# Two Helices on an Acidic Face: A Minibinder for a Response Regulator

The surface covered by this binder is a mixed one. On the target, a response regulator from *Dyadobacter alkalitolerans*, acidic side chains stand beside a greasy strip, with a few basic residues at the margins. Response regulators are the receiving partners in bacterial two-component signalling. The binder is a 90-residue minibinder that meets this surface with its first two helices. The complexes were modelled and their binding was predicted from those models; nothing was measured.

Target sequence: MFIKTLLKMHILIAEDDQDDQEIIKLALDRLDVNISLKMVENGQQALDYLSLLADDQLPCMAILDMNMPVMNGLQTLELMNAQQRCKQIPKVIFSTSDSADYKAKSLDHGAVDYVVKPLSLKEFVVCLDKMIDYCRGK

Starting design: SRRMKRRIIEMLEKIRARLERLSKEDDEKAQDKTFKLMMKVVVFVDDEIFRELERYHDEFLRGDEGKRKEIIRKLIEIADRVIEELKRQL

This is the structural model for those sequences.
């Protein structure tokens, strides 16, 4: 209870591509922030993981890839928002698609942002740095 | 950091193994995906090597099967050099 129970803050990332998972880990290491990652491969695993956590252990934000097997990013967003304890977690959809329709649906279903995966890795680090501001503003 | 270098080494070793397998096949899509992954990793290591990979990628995209395999073998050599250098820094 003490040490602050407060662990190091963490971000939940749902991303089915293992290579992309590793690139995200490298980018966060480069940013040298005191934030850890929990990586899962689809939306169902994200929900299962969240169900194991006490309320004070919930991630400071979630980054959800749009296209995942089993349960995609939009489905995951909707199910998280249906649970009161997960509603407050900022959720960003991270997608290869620059579709205005997908962006609008994501925002309508309560994502705080819809971010298109950049092609350049320099831009990827900058993009991740901006997304994690949802954890830093706390 | 030592952790980041170790992670990069691990990724490059996996990429190298993938490239070795792909050098014996003509799966241009898988070759290109693995090429791009190597470029993504190397940008964390050395800008000059990254630019060299960009030039090889241009040749890869314009090449036939034989040229693509030749370039894949060059990527394996580059991966080995980078891995060895990073291990020396640990």
């Amino acid at each position: 209870m003490f040490i602050k129970t407060l662990l190091k803050m963490h971000i939940l990332i749902a991303e089915d591509d293992q290579d992309d998972q590793e690139i995200i880990k490298l980018a966060l290491d480069r940013l040298d922030v005191n934030i850890s990652l929990k990586m899962v491969e689809n939306g169902q695993q994200a929900l299962d993981y969240l169900s194991l956590l006490a309320d004070d252990q919930l991630p400071c934000m979630a980054i959800l890839d749009m296209n995942m097997p089993v349960m995609n990013g939009l489905q995951t967003l909707e199910l998280m928002n249906a649970q009161q304890r997960c509603k407050q977690i900022p959720k960003v959809i991270f997608s290869t698609s620059d579709s205005a329709d997908y962006k609008a649906k994501s925002l309508d279903h309560g994502a705080v942002d819809y971010v298109v995966k950049p092609l350049s890795l320099k831009e990827f680090v900058v993009c991740l740095d901006k997304m994690i501001d949802y954890c830093r503003g706390k | 950091s030592r952790r980041m270098k170790r992670r990069i080494i691990e990724m490059l070793e996996k990429i190298r193994a993938r490239l070795e397998r792909l050098s014996k096949e003509d799966d241009e899509k898988a070759q290109d995906k693995t090429f791009k992954l190597m470029m993504k990793v190397v940008v964390f290591v050395d800008d000059e090597i990254f630019r060299e990979l960009e030039r090889y990628h241009d040749e890869f995209l314009r090449g036939d099967e034989g040229k693509r395999k030749e370039i894949i073998r060059k990527l394996i050599e580059i991966a080995d050099r980078v891995i060895e250098e990073l291990k020396r820094q640990l």

In the starting model, binder helix 1 set R3, R7 and R18 against the target's acidic D29, E22 and D19, while M4, I8 and M11 covered D29, R30, E22, I23 and L26. From binder helix 2, K33 paired with target D17, L37 lay against D19 and I23, V43 met L121, and F44 reached L26, R30, L121 and V125. This was the first running best.

## Helix 2 against the target's I23 and L121

The first mutant carried three swaps, R18N in helix 1 with K40I and V41F in helix 2. Model output for the trio: strongly impaired binding to the target. R18 had formed a salt bridge with target D19, while K40 and V41 had only grazed I23 and L121. The mutant's placement was too uncertain to read new contacts. Losing the positive charge opposite D19 probably hurt, but the three swaps cannot be separated. The starting design stayed the running best.

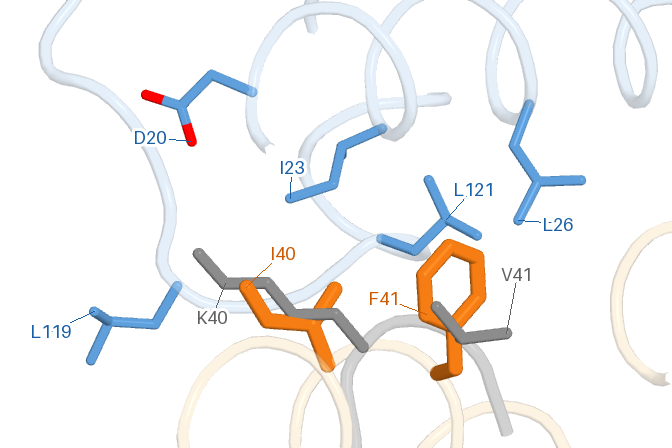
Close-up of K40I and V41F near target residues I23 and L121, with the old side chains gray, the new ones orange and the target's residues blue. Only one of the repeated predictions is pictured each time, with dashes for its possible hydrogen bonds; the description keeps to bonds found in a majority of the models.

The second mutant combined L37N and V43L, both in helix 2. The predicted outcome of the pair is a loss of binding to the target. L37 had rested on target D19 and I23, and V43 on L121; neither replacement could be placed reliably. Polar asparagine is likely a poor substitute for leucine beside I23, although V43L may have contributed. The running best was unchanged.

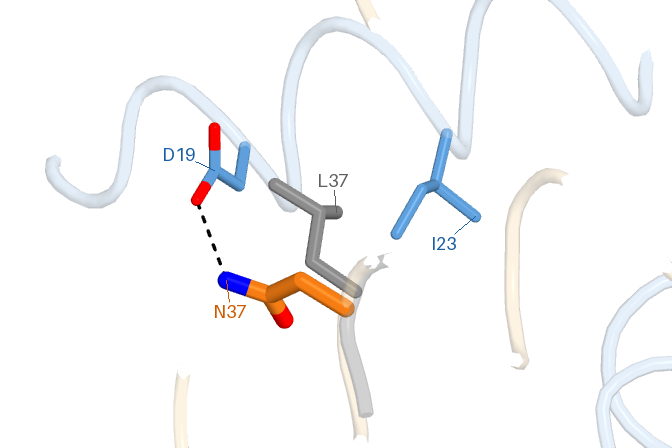
Close-up of L37N with target residues D19 and I23.

The third mutant had one swap, V43E. The interaction made by the V43E variant is predicted to gain strength over the running best. Valine had sat against target L121; glutamate lay against K122 instead. Opposite charges offer a plausible reason, and since nothing else changed, the predicted gain belongs to this swap. V43E was carried forward.

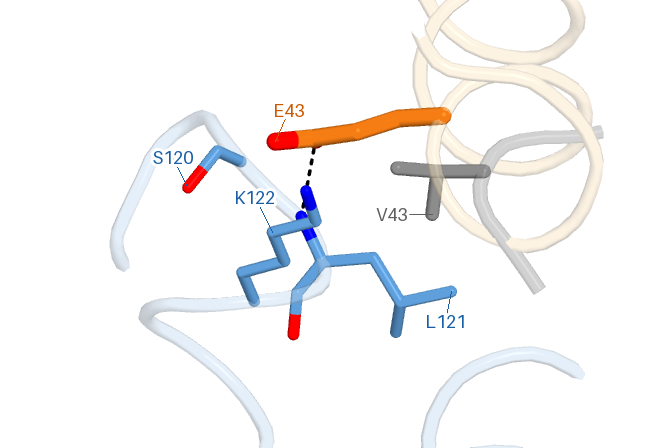
Close-up of V43E with target residues S120, L121 and K122.

## Helix 1 along the target's E22 and L26

The fourth mutant paired M11L in helix 1 with E43V, which restored the original valine in helix 2. If tested, the pair should come out behind the running best. M11 had covered target E22, I23 and L26, whereas L11 kept only E22. V43 made slight contact with L121 and K122. Less hydrophobic cover and the lost negative charge near K122 may both have counted, in unknown proportion. The V43E design remained the running best.

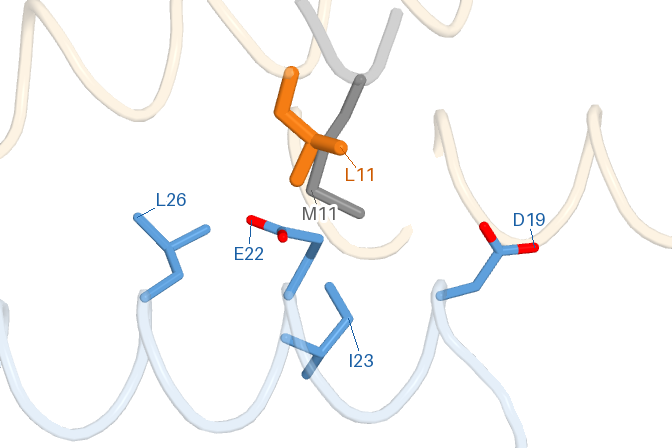
Close-up of M11L with target residues E22, I23 and L26.

The fifth mutant joined R3H and M11N, both in helix 1. For this variant, the interface with the target is predicted to bind worse. At position 3, a salt bridge with target D29 gave way to a hydrogen bond. At position 11, contact with I23 and L26 disappeared and only E22 remained, while the neighbouring I8 also lost its hold on L26. Asparagine is small and polar, which probably suits this greasy strip badly, but R3H could share the blame. Nothing was carried forward.

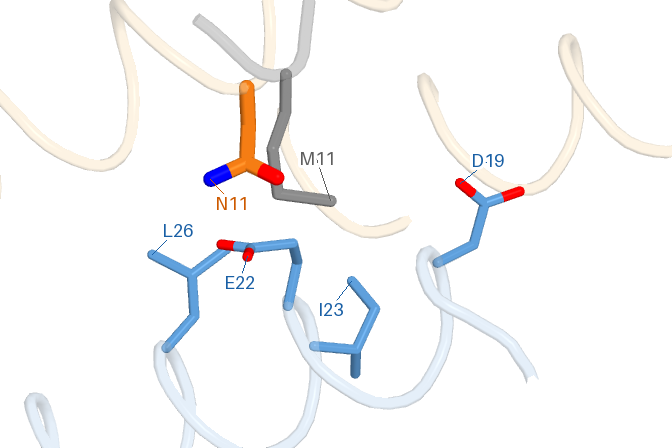
Close-up of M11N with target residues E22, I23 and L26.

## The two ends of the greasy strip

The sixth mutant brought M4E in helix 1 together with K40M in helix 2. Model output for the pair: improved binding to the target. M4 had touched target R30; E4 still did, and added a salt bridge with it. K40 had lain along I23, while M40 reached I23, S120 and F124. F44 also gained contact with K122. A charge match at one site and a hydrophobic side chain at the other both look favorable, though the pair was never split. Both swaps joined the running best.

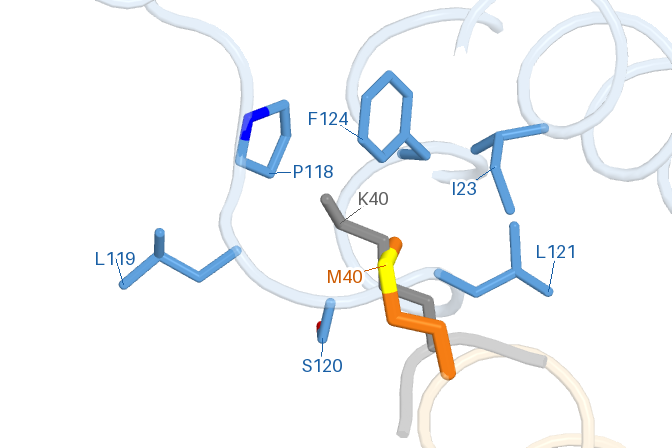
Close-up of K40M with target residues I23, S120, L121 and F124.

## Outside the contact surface

The seventh mutant changed one residue of helix 4, K87R. The predicted outcome of K87R is no real change in binding to the target. Neither lysine nor arginine made a steady contact with the target, and both are positively charged, so a neutral result is unsurprising. The running best stayed as it was.

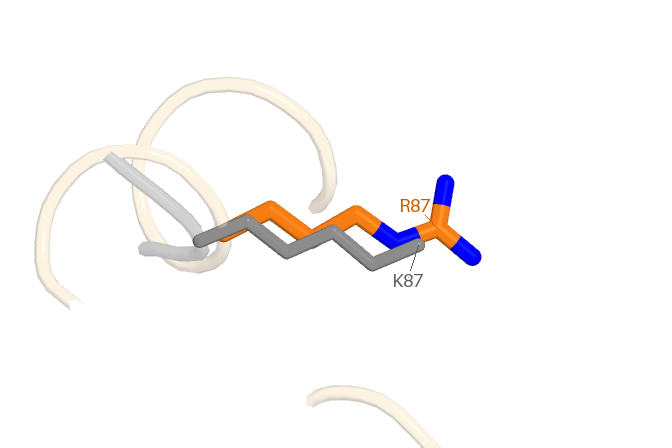
Close-up of K87R, with no target residue near enough to be drawn.

The eighth mutant combined L19A in helix 1 with E77P in helix 4. The interaction made by this variant is predicted to gain strength over the running best. Neither site touched the target before or after. Elsewhere, binder K33 gained a salt bridge with target D19, while binder D47 lost one with K122. These mixed shifts do not clearly explain the gain, nor show which swap mattered. Both were carried forward.

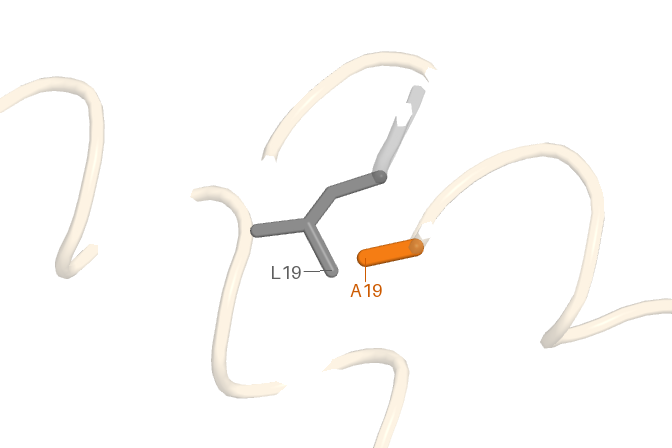
Close-up of L19A, with no target residue near enough to be drawn.

## Helix 1 between the target's E22 and R30

The ninth mutant held R7N and M11Q, both in helix 1. If tested, it should come out far behind the running best. R7 had bridged target E22 and D29 and lain along K25 and L26, despite the like charge of K25; M11 had covered E22 and L26. The mutant's pose was too unsure to show what replaced them. Together the swaps removed a positive charge from an acidic site and a hydrophobic side chain from a greasy one, a likely but undivided cause. The running best held.

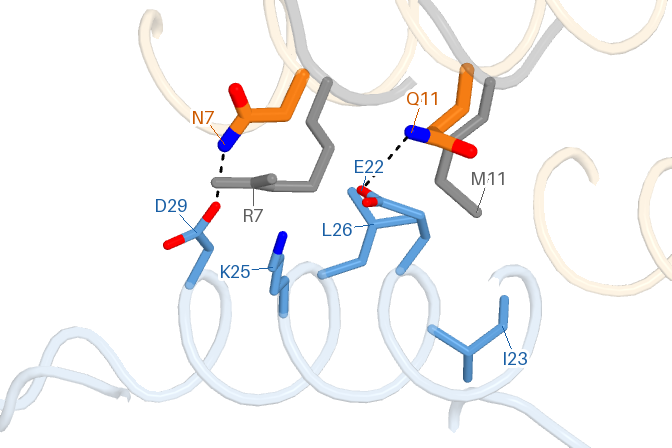
Close-up of R7N and M11Q with target residues E22, K25, L26 and D29.

The tenth mutant carried E4D alone. For the E4D variant, the interface with the target is predicted to bind much worse. Aspartate kept both the contact and the salt bridge with target R30, so the contacts at this position do not explain the drop. The one recorded loss was F44's contact with V125. Aspartate is shorter than glutamate, and that may matter here, but the size of the effect remains unexplained. E4 stayed in the running best.

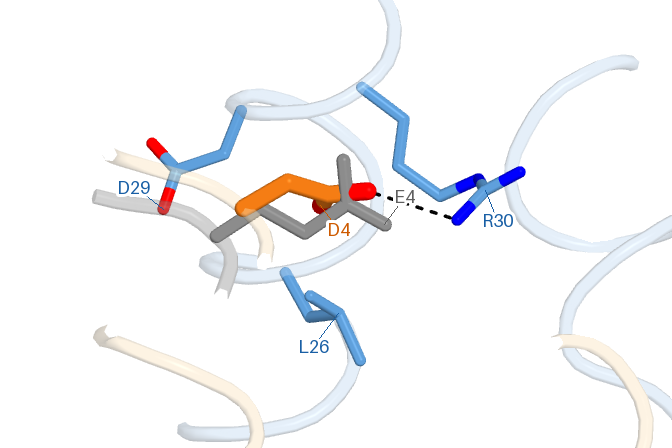
Close-up of E4D with target residues D29 and R30.

## Both helices together

The eleventh mutant combined E4Q in helix 1 with L37A and F44Y in helix 2. Model output for the trio: strongly impaired binding to the target. Q4 lost the salt bridge with target R30, though it hydrogen-bonded to the backbone of D29. A37 made only faint contact with D19 and none with I23. Y44 gave up L26 and V125 but gained K122, including a hydrogen bond to its backbone. The lost charge pairing and reduced hydrophobic cover probably outweighed the new hydrogen bonds; no single swap can be blamed. The running best was kept.

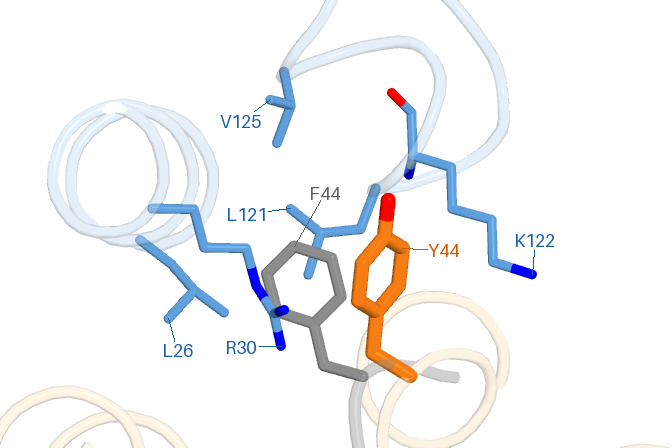
Close-up of F44Y with target residues L26, R30, L121, K122 and V125.

The twelfth mutant had one swap, M11K. The predicted outcome of M11K is a large loss of binding to the target. Lysine formed salt bridges with target D19 and E22, and binder K14 gained one with E22. In exchange, contact with L26 vanished and R7 lost its bridge to E22. The likely lesson is that charge pairing did not make up for lost hydrophobic cover at this position. M11 stayed.

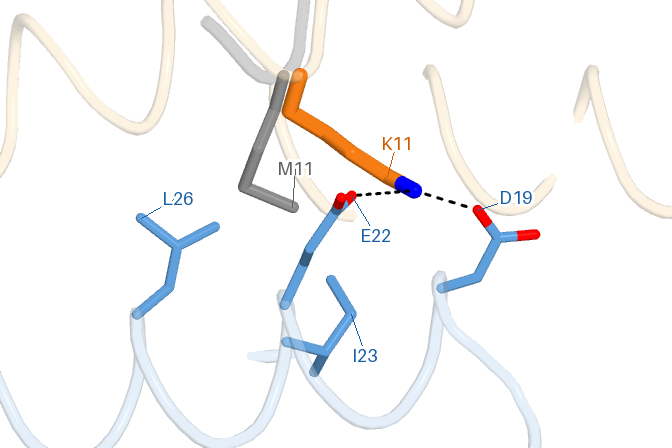
Close-up of M11K with target residues D19, E22 and L26.

The thirteenth mutant changed helix 4 with R68K. The interaction made by the R68K variant is predicted to keep the strength of the running best. Neither side chain made steady contact with the target, and the positive charge was conserved. The running best did not change.

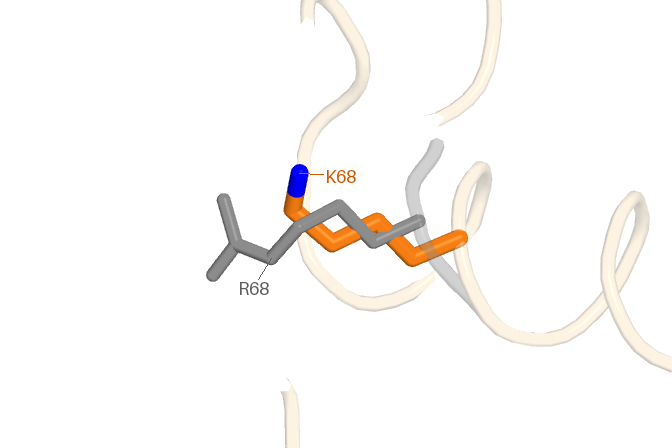
Close-up of R68K, with no target residue near enough to be drawn.

The fourteenth mutant joined E4D in helix 1 with L37V and F44N in helix 2. If tested, it should come out far behind the running best. D4 kept its salt bridge with target R30 but now sat near the like-charged D29. V37 retained both D19 and I23. N44 only brushed R30 and K122, where phenylalanine had also covered L26, L121 and V125. Losing that large aromatic side chain probably hurt, but E4D had already been predicted harmful alone. None of the three was kept.

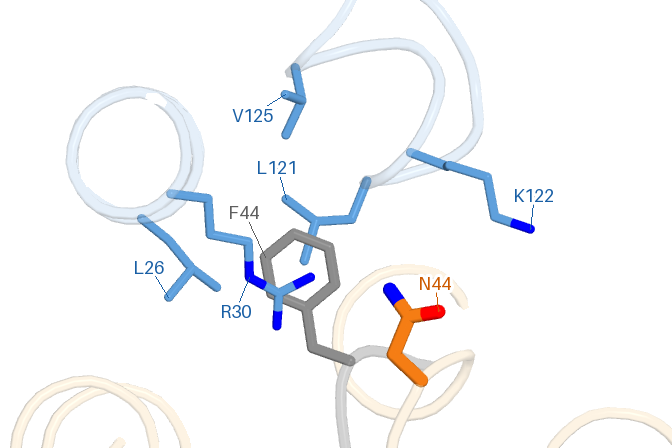
Close-up of F44N with target residues L26, R30, L121, K122 and V125.

The fifteenth mutant carried E4D and R7Q in helix 1 and F44R in helix 2. For this variant, the interface with the target is predicted to bind much worse. The model gave no dependable placement for any of the new side chains. R7 had paired with target E22 and D29, and F44 had covered L26, R30, L121 and V125. Q7 lacks arginine's charge, and R44 would bring a positive charge towards R30, both plausible faults alongside E4D. The running best stood.

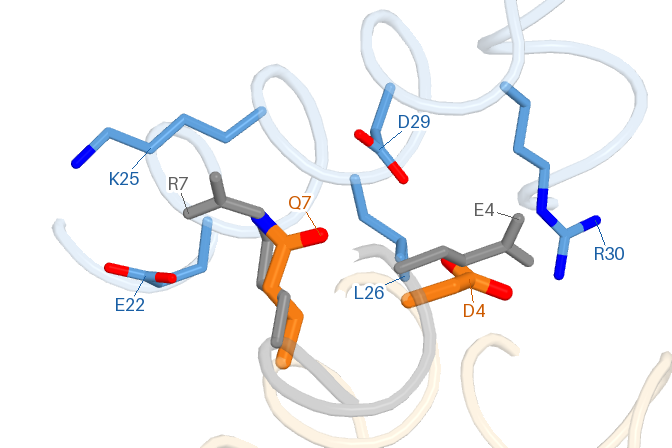
Close-up of E4D and R7Q with target residues E22, K25, L26, D29 and R30.

The sixteenth mutant combined I8S and M11I in helix 1 with M39I in helix 2. Model output for the trio: improved binding to the target. S8 kept only a trace of I8's contact with target L26, while I11 held both E22 and L26, as M11 had. Position 39 made no steady contact either way. K14 gained a salt bridge with E22, and E43 gained hydrogen bonds to the backbone of L121 and K122, though F44 lost L26 and V125. The new polar contacts may account for the gain, but the swaps were not tested apart. All three were carried forward.

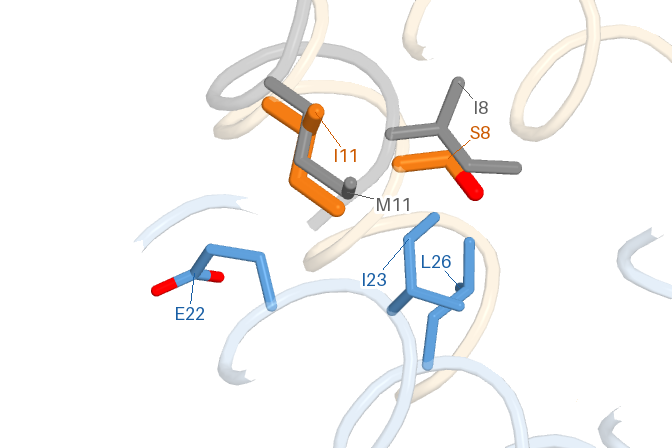
Close-up of I8S and M11I with target residues E22, I23 and L26.

## The outer faces and the K122 corner

The seventeenth mutant paired E13Q in helix 1 with E85Q in helix 4. The predicted outcome of the pair is no real change in binding to the target. Neither site had a steady target contact before or after, so removing two negative charges there apparently cost little. The running best was left alone.

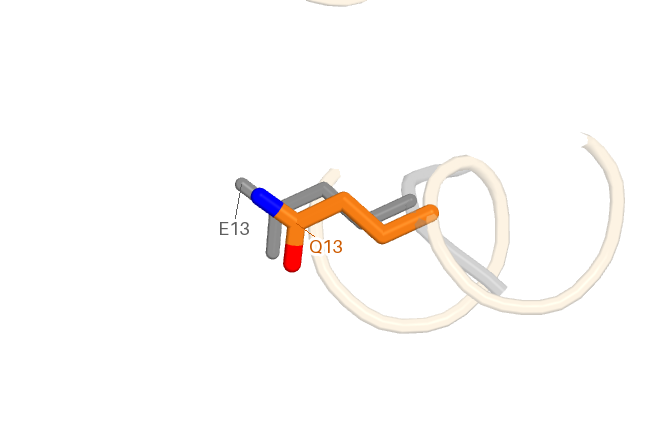
Close-up of E13Q, with no target residue near enough to be drawn.

The eighteenth mutant carried E43H alone. The interaction made by the E43H variant is predicted to lose much of its strength against the running best. E43 had rested on target K122 and hydrogen-bonded to the backbone of L121 and K122; histidine had no trustworthy placement. Losing the negative charge beside K122 is a likely reason. E43 was retained.

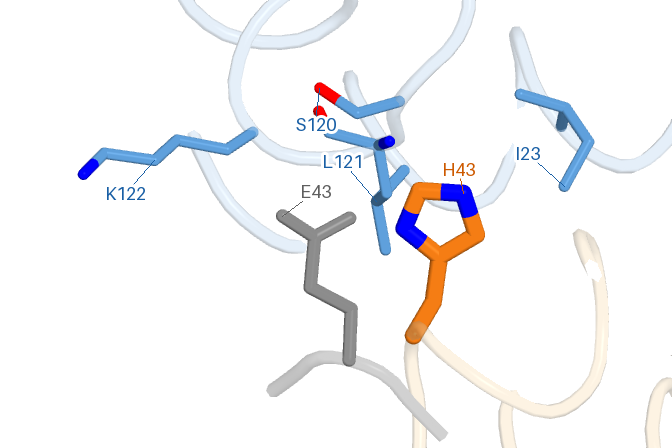
Close-up of E43H, laid onto the earlier design's pose, with target residues S120, L121 and K122.

## The finished interface

The overall best was the design set by the sixteenth mutant, predicted to bind far better than the start. It carries M4E, I8S, M11I, L19A, M39I, K40M, V43E and E77P.

Final design: SRREKRRSIEILEKIRARAERLSKEDDEKAQDKTFKLMIMVVEFVDDEIFRELERYHDEFLRGDEGKRKEIIRKLIPIADRVIEELKRQL

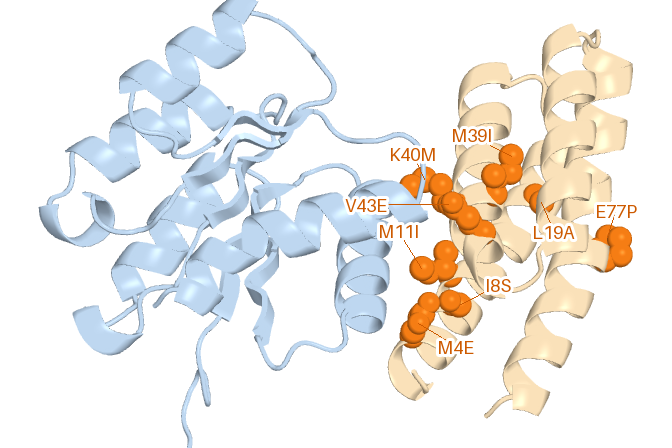
The whole final complex, with the target pale blue, the binder pale orange and the side chains that differ from the start shown as orange spheres.

## What this target wants from a binder

The predictions favor a binder that matches the target's charges at the edges and covers its greasy strip between them. Along helix 1, arginines at positions 3, 7 and 18 suit the acidic D29, E22 and D19. Every mutant that replaced one was predicted to be worse, though always with other swaps present. In helix 2, K33 plays a similar part opposite D17 and D19, but was never varied.

Position 11 favors a hydrophobic side chain over E22 and L26. Methionine and isoleucine both appeared in running bests, while lysine alone was predicted to be far worse. Asparagine, glutamine and leucine also fell in losing mutants, but in company. Positions 37 and 44 appear to want leucine and phenylalanine: every replacement belonged to a losing set, so the evidence is suggestive rather than isolated. Methionine at position 40 looks useful near I23 and F124, with its credit shared with M4E.

Glutamate has the clearest support at position 43, beside K122: it was predicted to beat valine and, later, histidine in single swaps. At position 4, near R30, glutamate also looks preferable, and even the shorter aspartate was predicted to be much worse, for reasons the contacts do not reveal.

The predictions advise against trading hydrophobic cover for a new salt bridge at position 11, or removing charges that already face an opposite one. Away from the interface, the conservative swaps at 68 and 87, and the paired glutamines at 13 and 85, made little predicted difference. The gain with L19A and E77P is a reminder that sites without target contact can still matter, even when the reason stays hidden.